The site on this bacterial 4Fe-4S Mo/W bis-MGD-type domain-containing protein posed a mixed chemical problem. A strand offered backbone hydrogen bonds, a neighbouring helical surface exposed nonpolar side chains, and arginine and lysine residues lay among them. A nanobody had to cover the oily groups without leaving the polar ones buried and unpaired.

Target sequence: METRELICIGCPMGCPLKVEMENGEVVSVSGNTCKRGDVYARKEVTNPTRIVTSSVIVEGGSLAAVSVKTKEDIPKGKIFDIMKELKGVKVNAPVHIGDVILSNVAGTGVDIIATKNVL

Starting nanobody sequence: QVQLQESGGGLVQAGGSLRLSCAASGSTDHLYMMGWYRQAPGKLRELVAAIEEDGTTYYADSVKGRFTISRDNAKNTVYLQMNSLKAEDTAVYYCNAIRDAHRRLDLYWGQGTQVTVSS

The two are predicted to dock like this:
Amino acid sequence: METRELICIGCPMGCPLKVEMENGEVVSVSGNTCKRGDVYARKEVTNPTRIVTSSVIVEGGSLAAVSVKTKEDIPKGKIFDIMKELKGVKVNAPVHIGDVILSNVAGTGVDIIATKNVL
Amino acid sequence: QVQLQESGGGLVQAGGSLRLSCAASGSTDHLYMMGWYRQAPGKLRELVAAIEEDGTTYYADSVKGRFTISRDNAKNTVYLQMNSLKAEDTAVYYCNAIRDAHRRLDLYWGQGTQVTVSS
Repeated sequence: METRELICIGCPMGCPLKVEMENGEVVSVSGNTCKRGDVYARKEVTNPTRIVTSSVIVEGGSLAAVSVKTKEDIPKGKIFDIMKELKGVKVNAPVHIGDVILSNVAGTGVDIIATKNVL
Repeated sequence: QVQLQESGGGLVQAGGSLRLSCAASGSTDHLYMMGWYRQAPGKLRELVAAIEEDGTTYYADSVKGRFTISRDNAKNTVYLQMNSLKAEDTAVYYCNAIRDAHRRLDLYWGQGTQVTVSS
């Protein structure tokens, strides 16, 4: 039996949650005041996902780098694959918010897009 | 924002040792992962070693048994002990950190430190 302690981020209440696990499976979730806390906790301990943010080198622009992010959540366990594809990426100015920097990153079906203008 | 400062690079004879250090400053709460990547001229940047905040380590096959990654969470510093160095280890070594901000993984890179292994 393993216990995970989380803070719910599914609503502004920020409920402290306790998740009990056995053999990698959720046995119980407690501490939630609404269904969103239960759903959040179960997903977080079994299949966590995240937006990934980073920066890439910009050549010929007003700044030497531009901030980027994945357009959607991706599985947290894909982070090494995403970093492998991001390393060494360079783009030429101008860069505009929303520009696709890498498509289908790490086979996730999710694009990496710019989050800042660099002229 | 997390700033990464690398040190410990330099010129070393084959068979020798170096110890790289990388200190993180700024928003250093929840540094989920810290690690080292390297890039030799004409090659893609590759993972060397990484270590999670819980001590779980990852190594590239080419460095297993020769390199050891460790971290000092109190100093937000990651170390790479490199033993039995070979000419093929010559590269720029980049420190990396991944901050887990609940819904985001924020990726940070150092500026790199040169390691040159002479025969």

All structures and binding outcomes described here were computed, not measured. Numbering is sequential along each chain and follows no antibody scheme.

In the starting model, the binder's CDR3 loop paired with the target strand at Ile51 and Thr53, while side chains from all three CDRs and the framework met the helical surface. Each variant was made from, and compared with, the best design so far, called the incumbent.

## Variant 1: D106E

Binder Asp106, in CDR3, hydrogen-bonded to target Thr53. Lengthening it to glutamate left predicted binding essentially unchanged, and the starting design remained the incumbent. Glu106 only grazed Thr53, suggesting that the original bond contributed little.

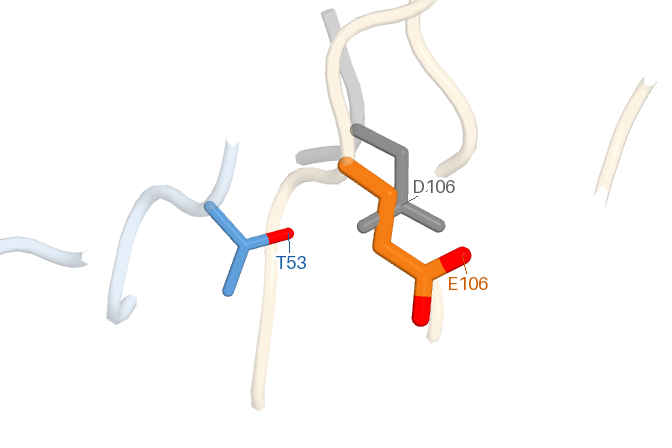
D106E beside target Thr53, with the old side chain gray, the new one orange and the target blue. These views use one predicted model apiece and draw its polar contacts as dashes; only those that persist from model to model count as bonds in the text.

## Variant 2: L105V

Valine replaced binder Leu105, a CDR3 residue that lay against target Arg50, Val52, Lys76 and Ile79 and paired its backbone with Ile51 and Thr53. The mutation was predicted to weaken binding greatly and was discarded. No reliable complex emerged, but valine probably lacked the reach to bridge strand and helix.

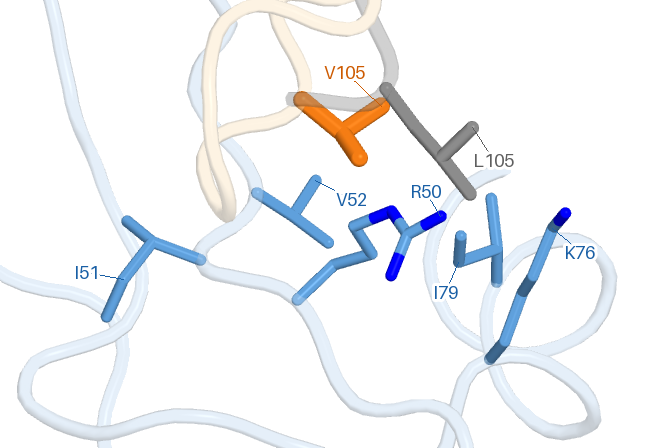
L105V among target Arg50, Ile51, Val52, Lys76 and Ile79.

## Variant 3: N96R

At the base of CDR3, binder Asn96 touched target Met83. Arginine here was predicted to weaken binding sharply, so asparagine stayed. The binder could not be placed with confidence; a long, charged side chain may have been hard to accommodate beside the nonpolar methionine.

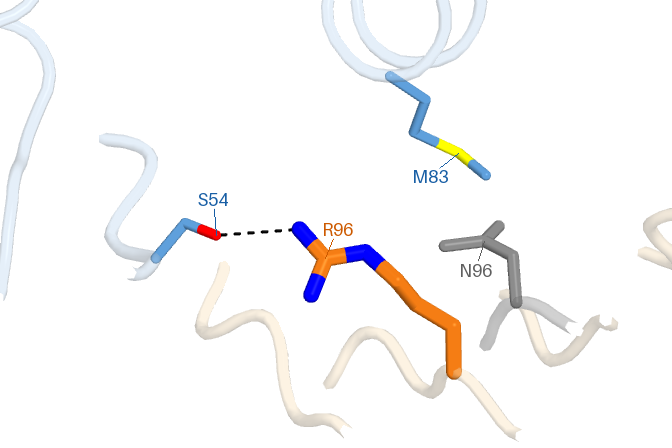
N96R near target Ser54 and Met83.

## Variant 4: Y32H

Binder Tyr32, in CDR1, rested against target Lys76 and was changed to histidine. Predicted binding fell steeply, and the change was rejected. The bound arrangement was uncertain, though a smaller, more polar ring would plausibly cover the lysine's hydrocarbon stem less well.

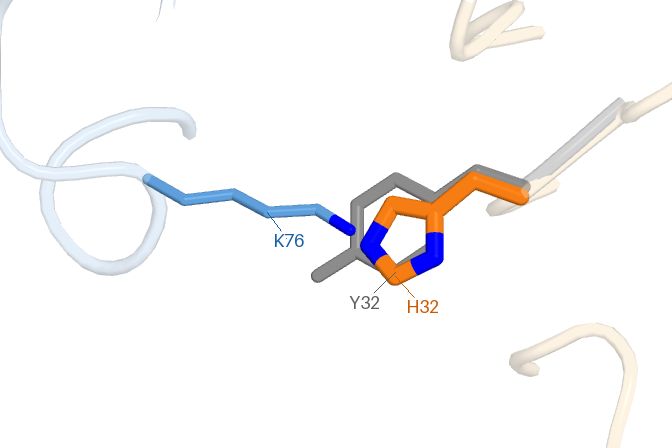
Y32H next to target Lys76.

## Variant 5: H102W

Tryptophan replaced CDR3 His102, which touched target Ile9 and hydrogen-bonded through its backbone to target Arg50. Predicted binding hardly moved, and the incumbent stood. Trp102 kept both interactions and also reached target Gly10 and Tyr40. Target Ile9 gained binder His30 and Asp100 as neighbours but lost Arg103, while Asp100 approached target Glu44. Repulsion between those two acids may have offset the added packing.

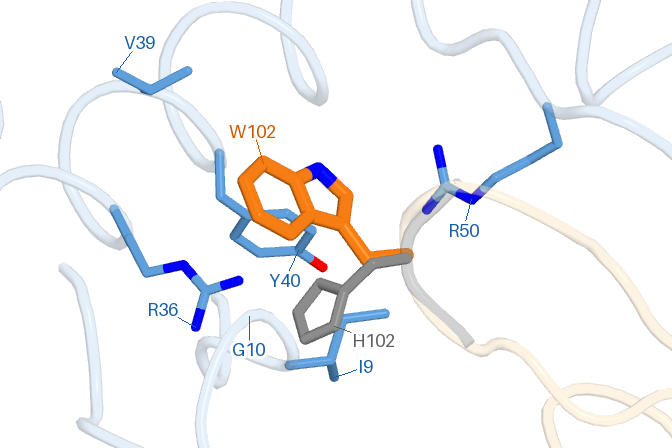
H102W, with the old binder laid onto the new pose, near target Ile9, Gly10, Tyr40 and Arg50.

## Variant 6: L107V

Binder Leu107, in CDR3, contacted target Val52, Ser54, Ile79 and Met83 and paired its backbone with Thr53. Shortening it to valine made no clear difference to predicted binding and was not adopted. Val107 kept the backbone bond but no longer reached Val52 or Ile79, and binder Arg103 and Arg104 lost some packing. Valine's preference for strand conformations perhaps compensated.

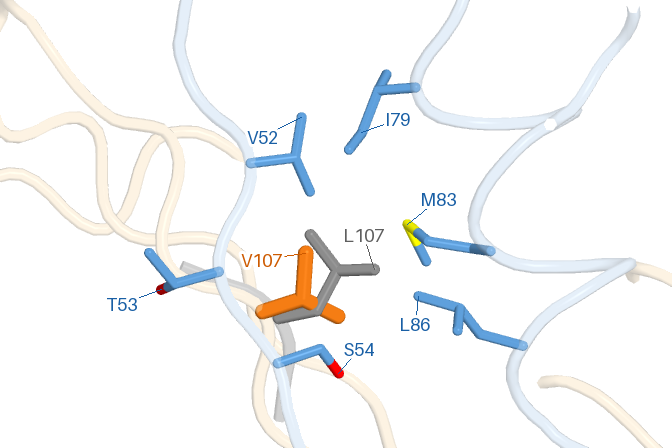
L107V among target Val52, Thr53, Ser54, Ile79 and Met83.

## Variant 7: D100H

CDR3 Asp100 formed salt bridges with target Arg50 and Lys76. Its replacement by histidine was predicted to weaken binding severely, and aspartate was retained. No dependable structure resulted. The likeliest cause was lost charge, since a mostly neutral imidazole is a poor substitute for a carboxylate between two cations.

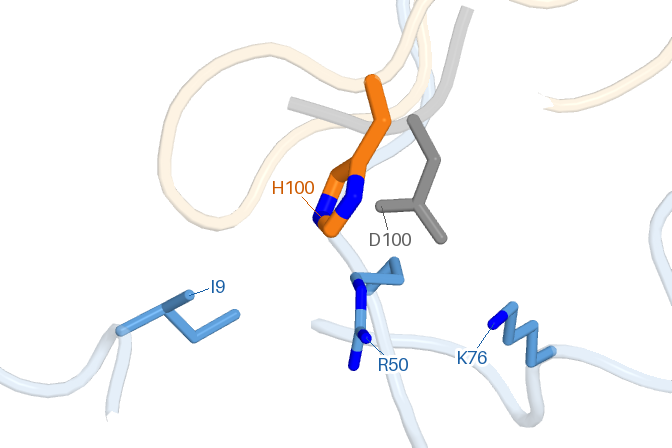
D100H with target Ile9, Arg50 and Lys76.

## Variant 8: Y58W

In CDR2, binder Tyr58 leaned on target Phe80. Enlarging it to tryptophan was predicted to weaken binding, so the incumbent remained. Trp58 found no lasting target contact, and binder Asn96 parted from target Met83. The bulky indole may have fitted poorly beside Phe80.

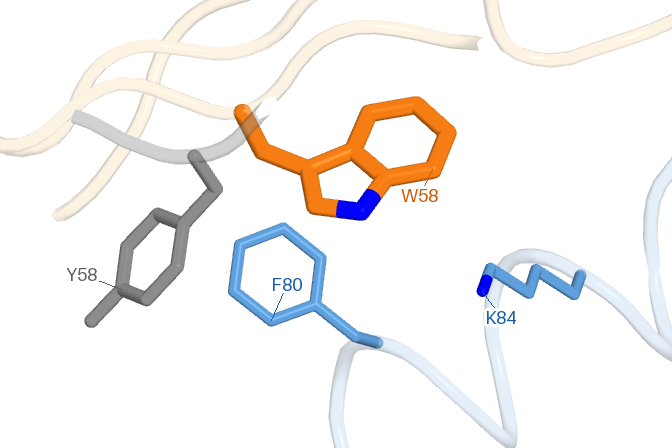
Y58W near target Phe80 and Lys84.

## Variant 9: N96D, D100N, R103E and R104I

Four CDR3 residues changed together. Asn96 had touched target Met83, and Asp100 had bridged target Arg50 and Lys76. Arg103 had contacted target Ile9 and paired with the Ile51 backbone, while Arg104 had lain against target Ile51 and Thr53.

The combination was predicted to weaken binding greatly and was dropped. It gave no trustworthy complex. Removing the charge at position 100 was a plausible contributor, as in D100H, but no single mutation could be blamed.

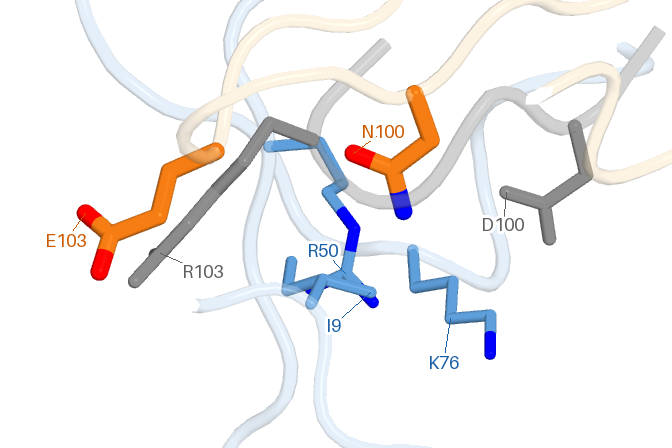
R103E and D100N with target Ile9, Arg50 and Lys76.

## Variant 10: I98P

Proline replaced binder Ile98, a CDR3 residue seated against target Ile79 and Met83. A large loss of predicted binding ruled the variant out. Its placement was unresolved, but proline lacks an amide hydrogen and restricts the backbone, so it may have distorted the base of the loop.

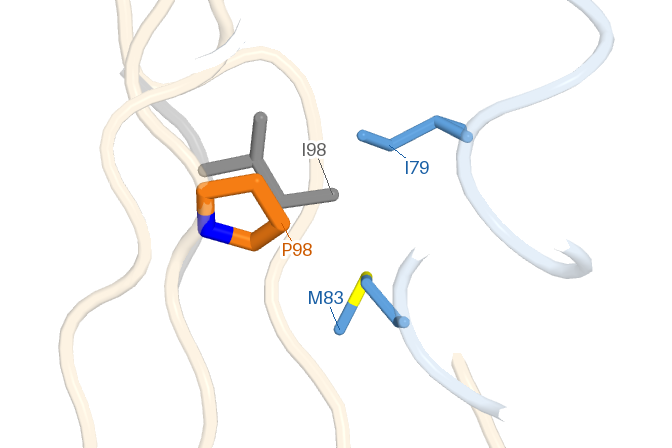
I98P laid onto the earlier design's pose, beside target Ile79 and Met83.

## Variant 11: A50P

Binder Ala50, in CDR2, touched target Phe80. Proline at this position was predicted to weaken binding and was not kept. Pro50 still met Phe80, so the contacts did not explain the loss; strain in the binder's backbone was one possibility.

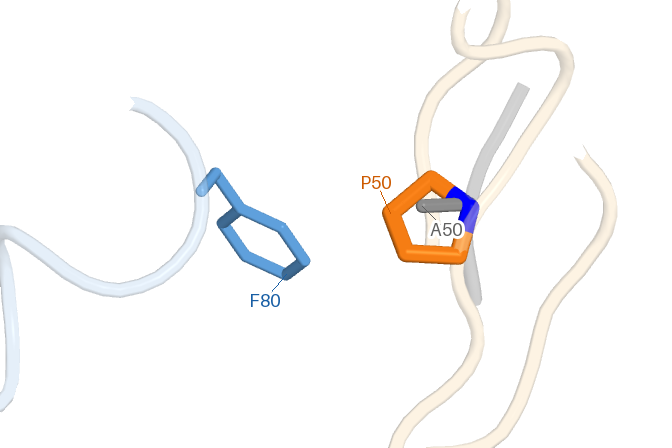
A50P beside target Phe80.

## Variant 12: L107I

Binder Leu107, which met target Val52, Ser54, Ile79 and Met83, became its isomer isoleucine. This mutation was predicted to strengthen binding, and the variant became the incumbent.

Ile107 kept all those partners and the backbone bond to target Thr53, while binder Leu47, Asn96 and Arg104 lost packing contacts. The contacts alone thus did not account for the gain. Isoleucine may have combined the strand preference of a β-branched residue with the reach that valine lacked.

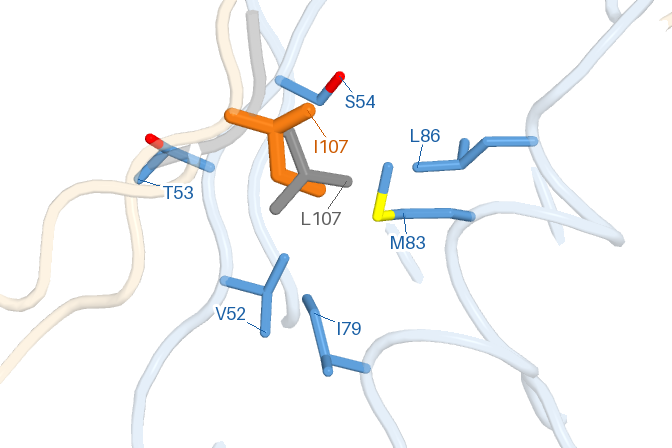
L107I among target Val52, Thr53, Ser54, Ile79 and Met83.

## Variant 13: I98V

In the new incumbent, binder Ile98 touched only target Met83. Trimming it to valine left predicted binding about level, so isoleucine stayed. Val98 met both Ile79 and Met83; binder Leu47 regained target Phe80, and binder Trp109 lost Met83. Small adjustments apparently absorbed the missing carbon.

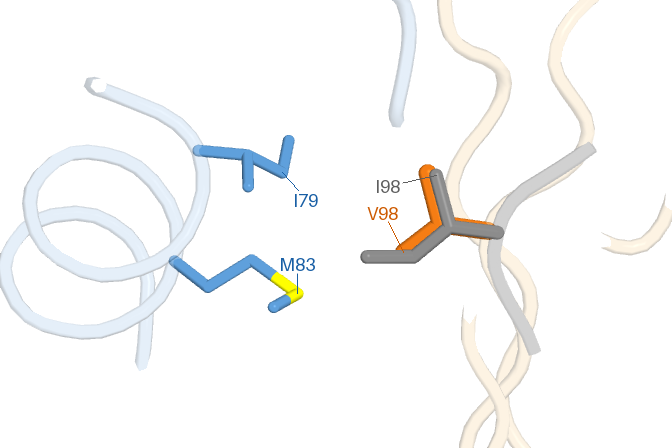
I98V beside target Ile79 and Met83.

## Variant 14: Y32F, R103K, L105H and I107M

Before these mutations, binder Tyr32 touched target Lys76, and binder Arg103 hydrogen-bonded to target Ile9 and Ile51. Binder Leu105 and Ile107 paired with the target strand while their side chains reached the helix.

Together the changes were predicted to weaken binding drastically, and none was carried forward. No credible complex was obtained. Polar histidine at position 105, already sensitive to valine, was a reasonable suspect, although the effects could not be separated.

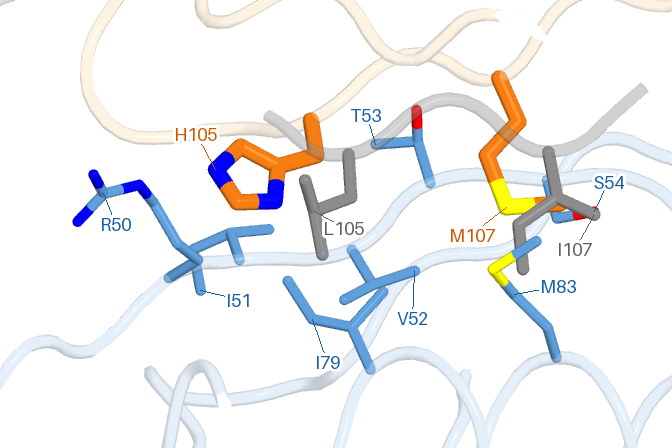
L105H and I107M with target Arg50 through Ser54, Ile79 and Met83.

## Variant 15: M33I

Isoleucine replaced binder Met33, a CDR1 residue adjoining target Phe80. Predicted binding strengthened, and M33I joined L107I in the incumbent. Ile33 still met Phe80, and binder Arg45 lost its packing against target Lys87, so no new contact explained the result. A less flexible side chain may have sacrificed less freedom on binding.

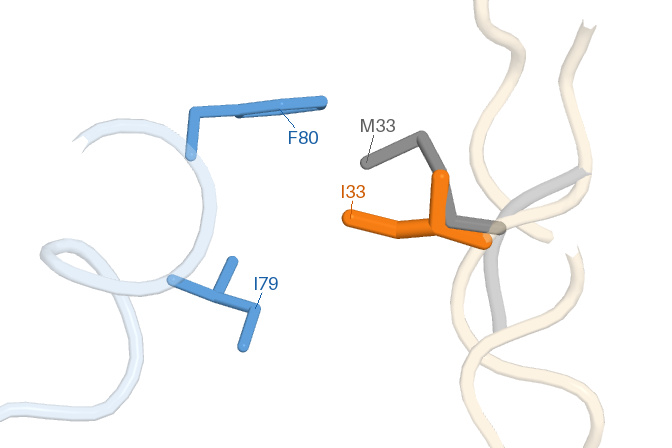
M33I near target Ile79 and Phe80.

## Variant 16: Y58H

Binder Tyr58, still against target Phe80, was changed to histidine. The exchange was roughly neutral for predicted binding, and the incumbent held. His58 maintained the contact, suggesting that a smaller ring sufficed.

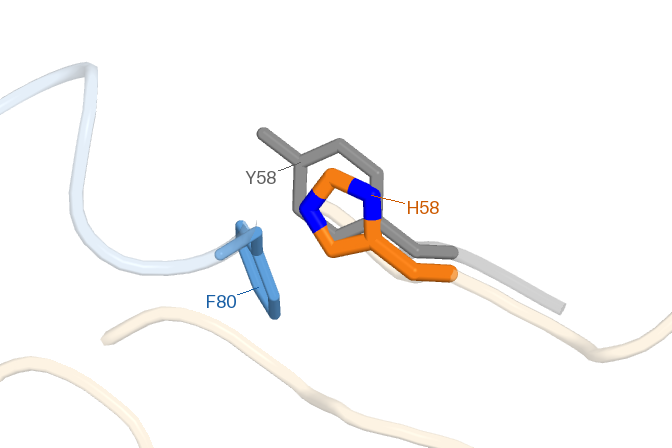
Y58H beside target Phe80.

## Variant 17: Y58M

Methionine next replaced the same tyrosine, removing the ring that touched target Phe80. Predicted binding again stayed about the same, and tyrosine was kept. Met58 also reached Phe80, so aromaticity seemed unnecessary, and tryptophan's earlier penalty more likely reflected its size or shape.

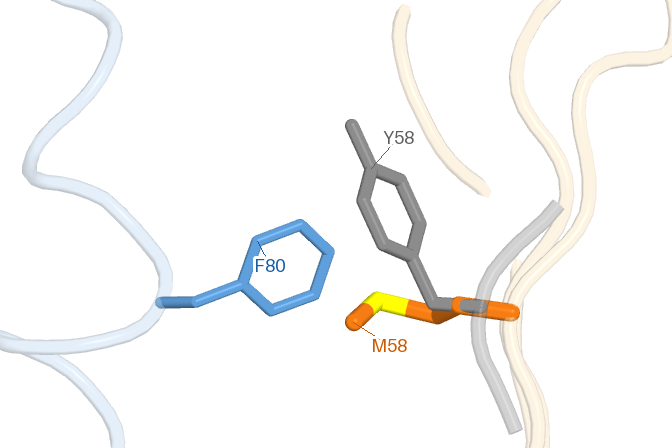
Y58M beside target Phe80.

## Variant 18: I98Y

Binder Ile98, now touching target Ile79 and Met83, was enlarged to tyrosine. The mutation was predicted to weaken binding and was rejected.

Tyr98 kept both partners, added target Val52 and hydrogen-bonded to the Thr53 backbone, while binder Tyr32 and Ile33 gained helical contacts. However, binder Ile107 lost Val52, Ile79 and its own backbone bond to Thr53. The ring apparently displaced interactions worth more than those it created.

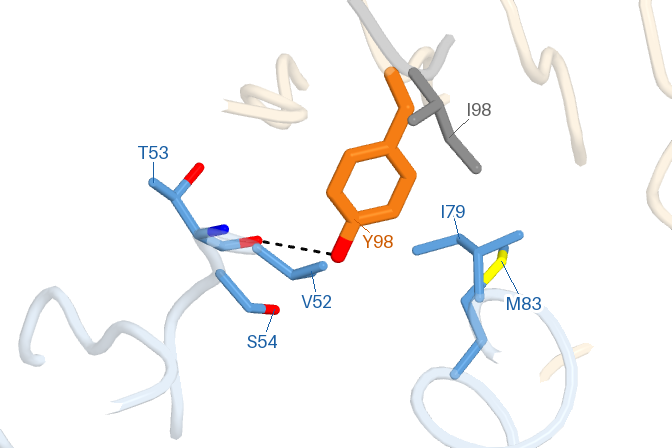
I98Y among target Val52, Thr53, Ser54, Ile79 and Met83.

## Variant 19: Y32W, A50R, Y58H and D106T

These mutations spanned all three CDRs. Binder Tyr32 had touched target Lys76, binder Ala50 and Tyr58 had met target Phe80, and binder Asp106 had hydrogen-bonded to target Thr53. The set was predicted to strengthen binding, and all four entered the incumbent.

Trp32 covered target Ile79 as well as Lys76. The binder's new Arg50 lay against Phe80, and Thr106 preserved the bond to Thr53. His58 had no persistent partner, and binder His102 lost its target contacts. The broader ring at position 32 may have helped, but no variant isolated it; only Y58H had been tried alone, with little effect.

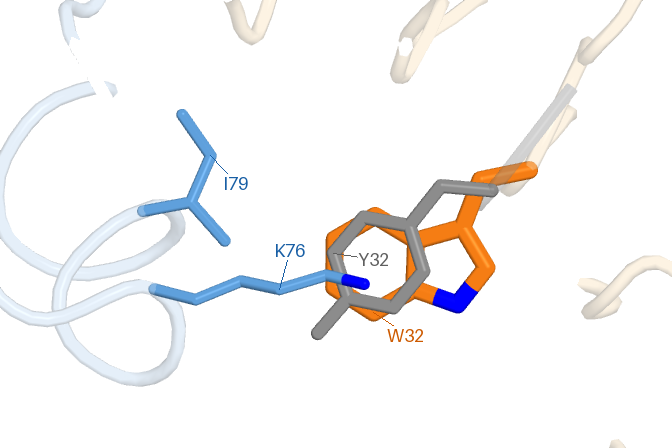
Y32W beside target Lys76 and Ile79.

## What the target asked of a binder

The best design overall was variant 19, carrying Y32W, M33I, A50R, Y58H, D106T and L107I. It was predicted to bind far more strongly than the starting nanobody, and its interface was modelled with confidence.

Final sequence: QVQLQESGGGLVQAGGSLRLSCAASGSTDHLWIMGWYRQAPGKLRELVARIEEDGTTHYADSVKGRFTISRDNAKNTVYLQMNSLKAEDTAVYYCNAIRDAHRRLTIYWGQGTQVTVSS

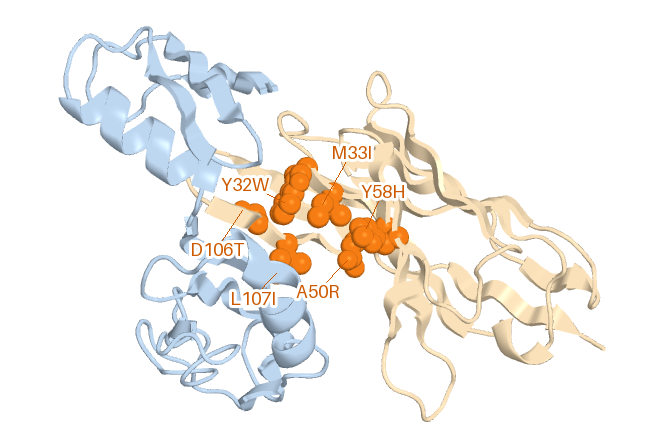
The final complex, with the target pale blue, the binder pale orange and side chains that differ from the start as orange spheres.

The predictions favored a CDR3 that paired the backbone of positions 103, 105 and 107 with target Ile51 and Thr53, and filled the space between strand and helix with aliphatic side chains. Leucine suited position 105, isoleucine suited 107, and either isoleucine or valine served at 98. They also favored aspartate at 100, opposite target Arg50 and Lys76. Binder Arg103 formed a further salt bridge with target Asp73 in the final model, though its value was never isolated.

On the helical surface, the preferred designs placed a large aromatic at binder position 32 against target Lys76, and isoleucine at 33 against target Phe80. Framework Tyr37 and Trp109 covered target Met83, and framework Arg45 met target Lys87, but these were never varied. Binder positions 58, 102 and 106 tolerated some change.

The predictions argued against histidine at binder positions 32 or 100, proline at 50 or 98, tryptophan at 58, arginine at 96 and valine at 105. They also disfavored bulk such as tyrosine at 98, whose extra contacts came at the expense of pairing with the target strand.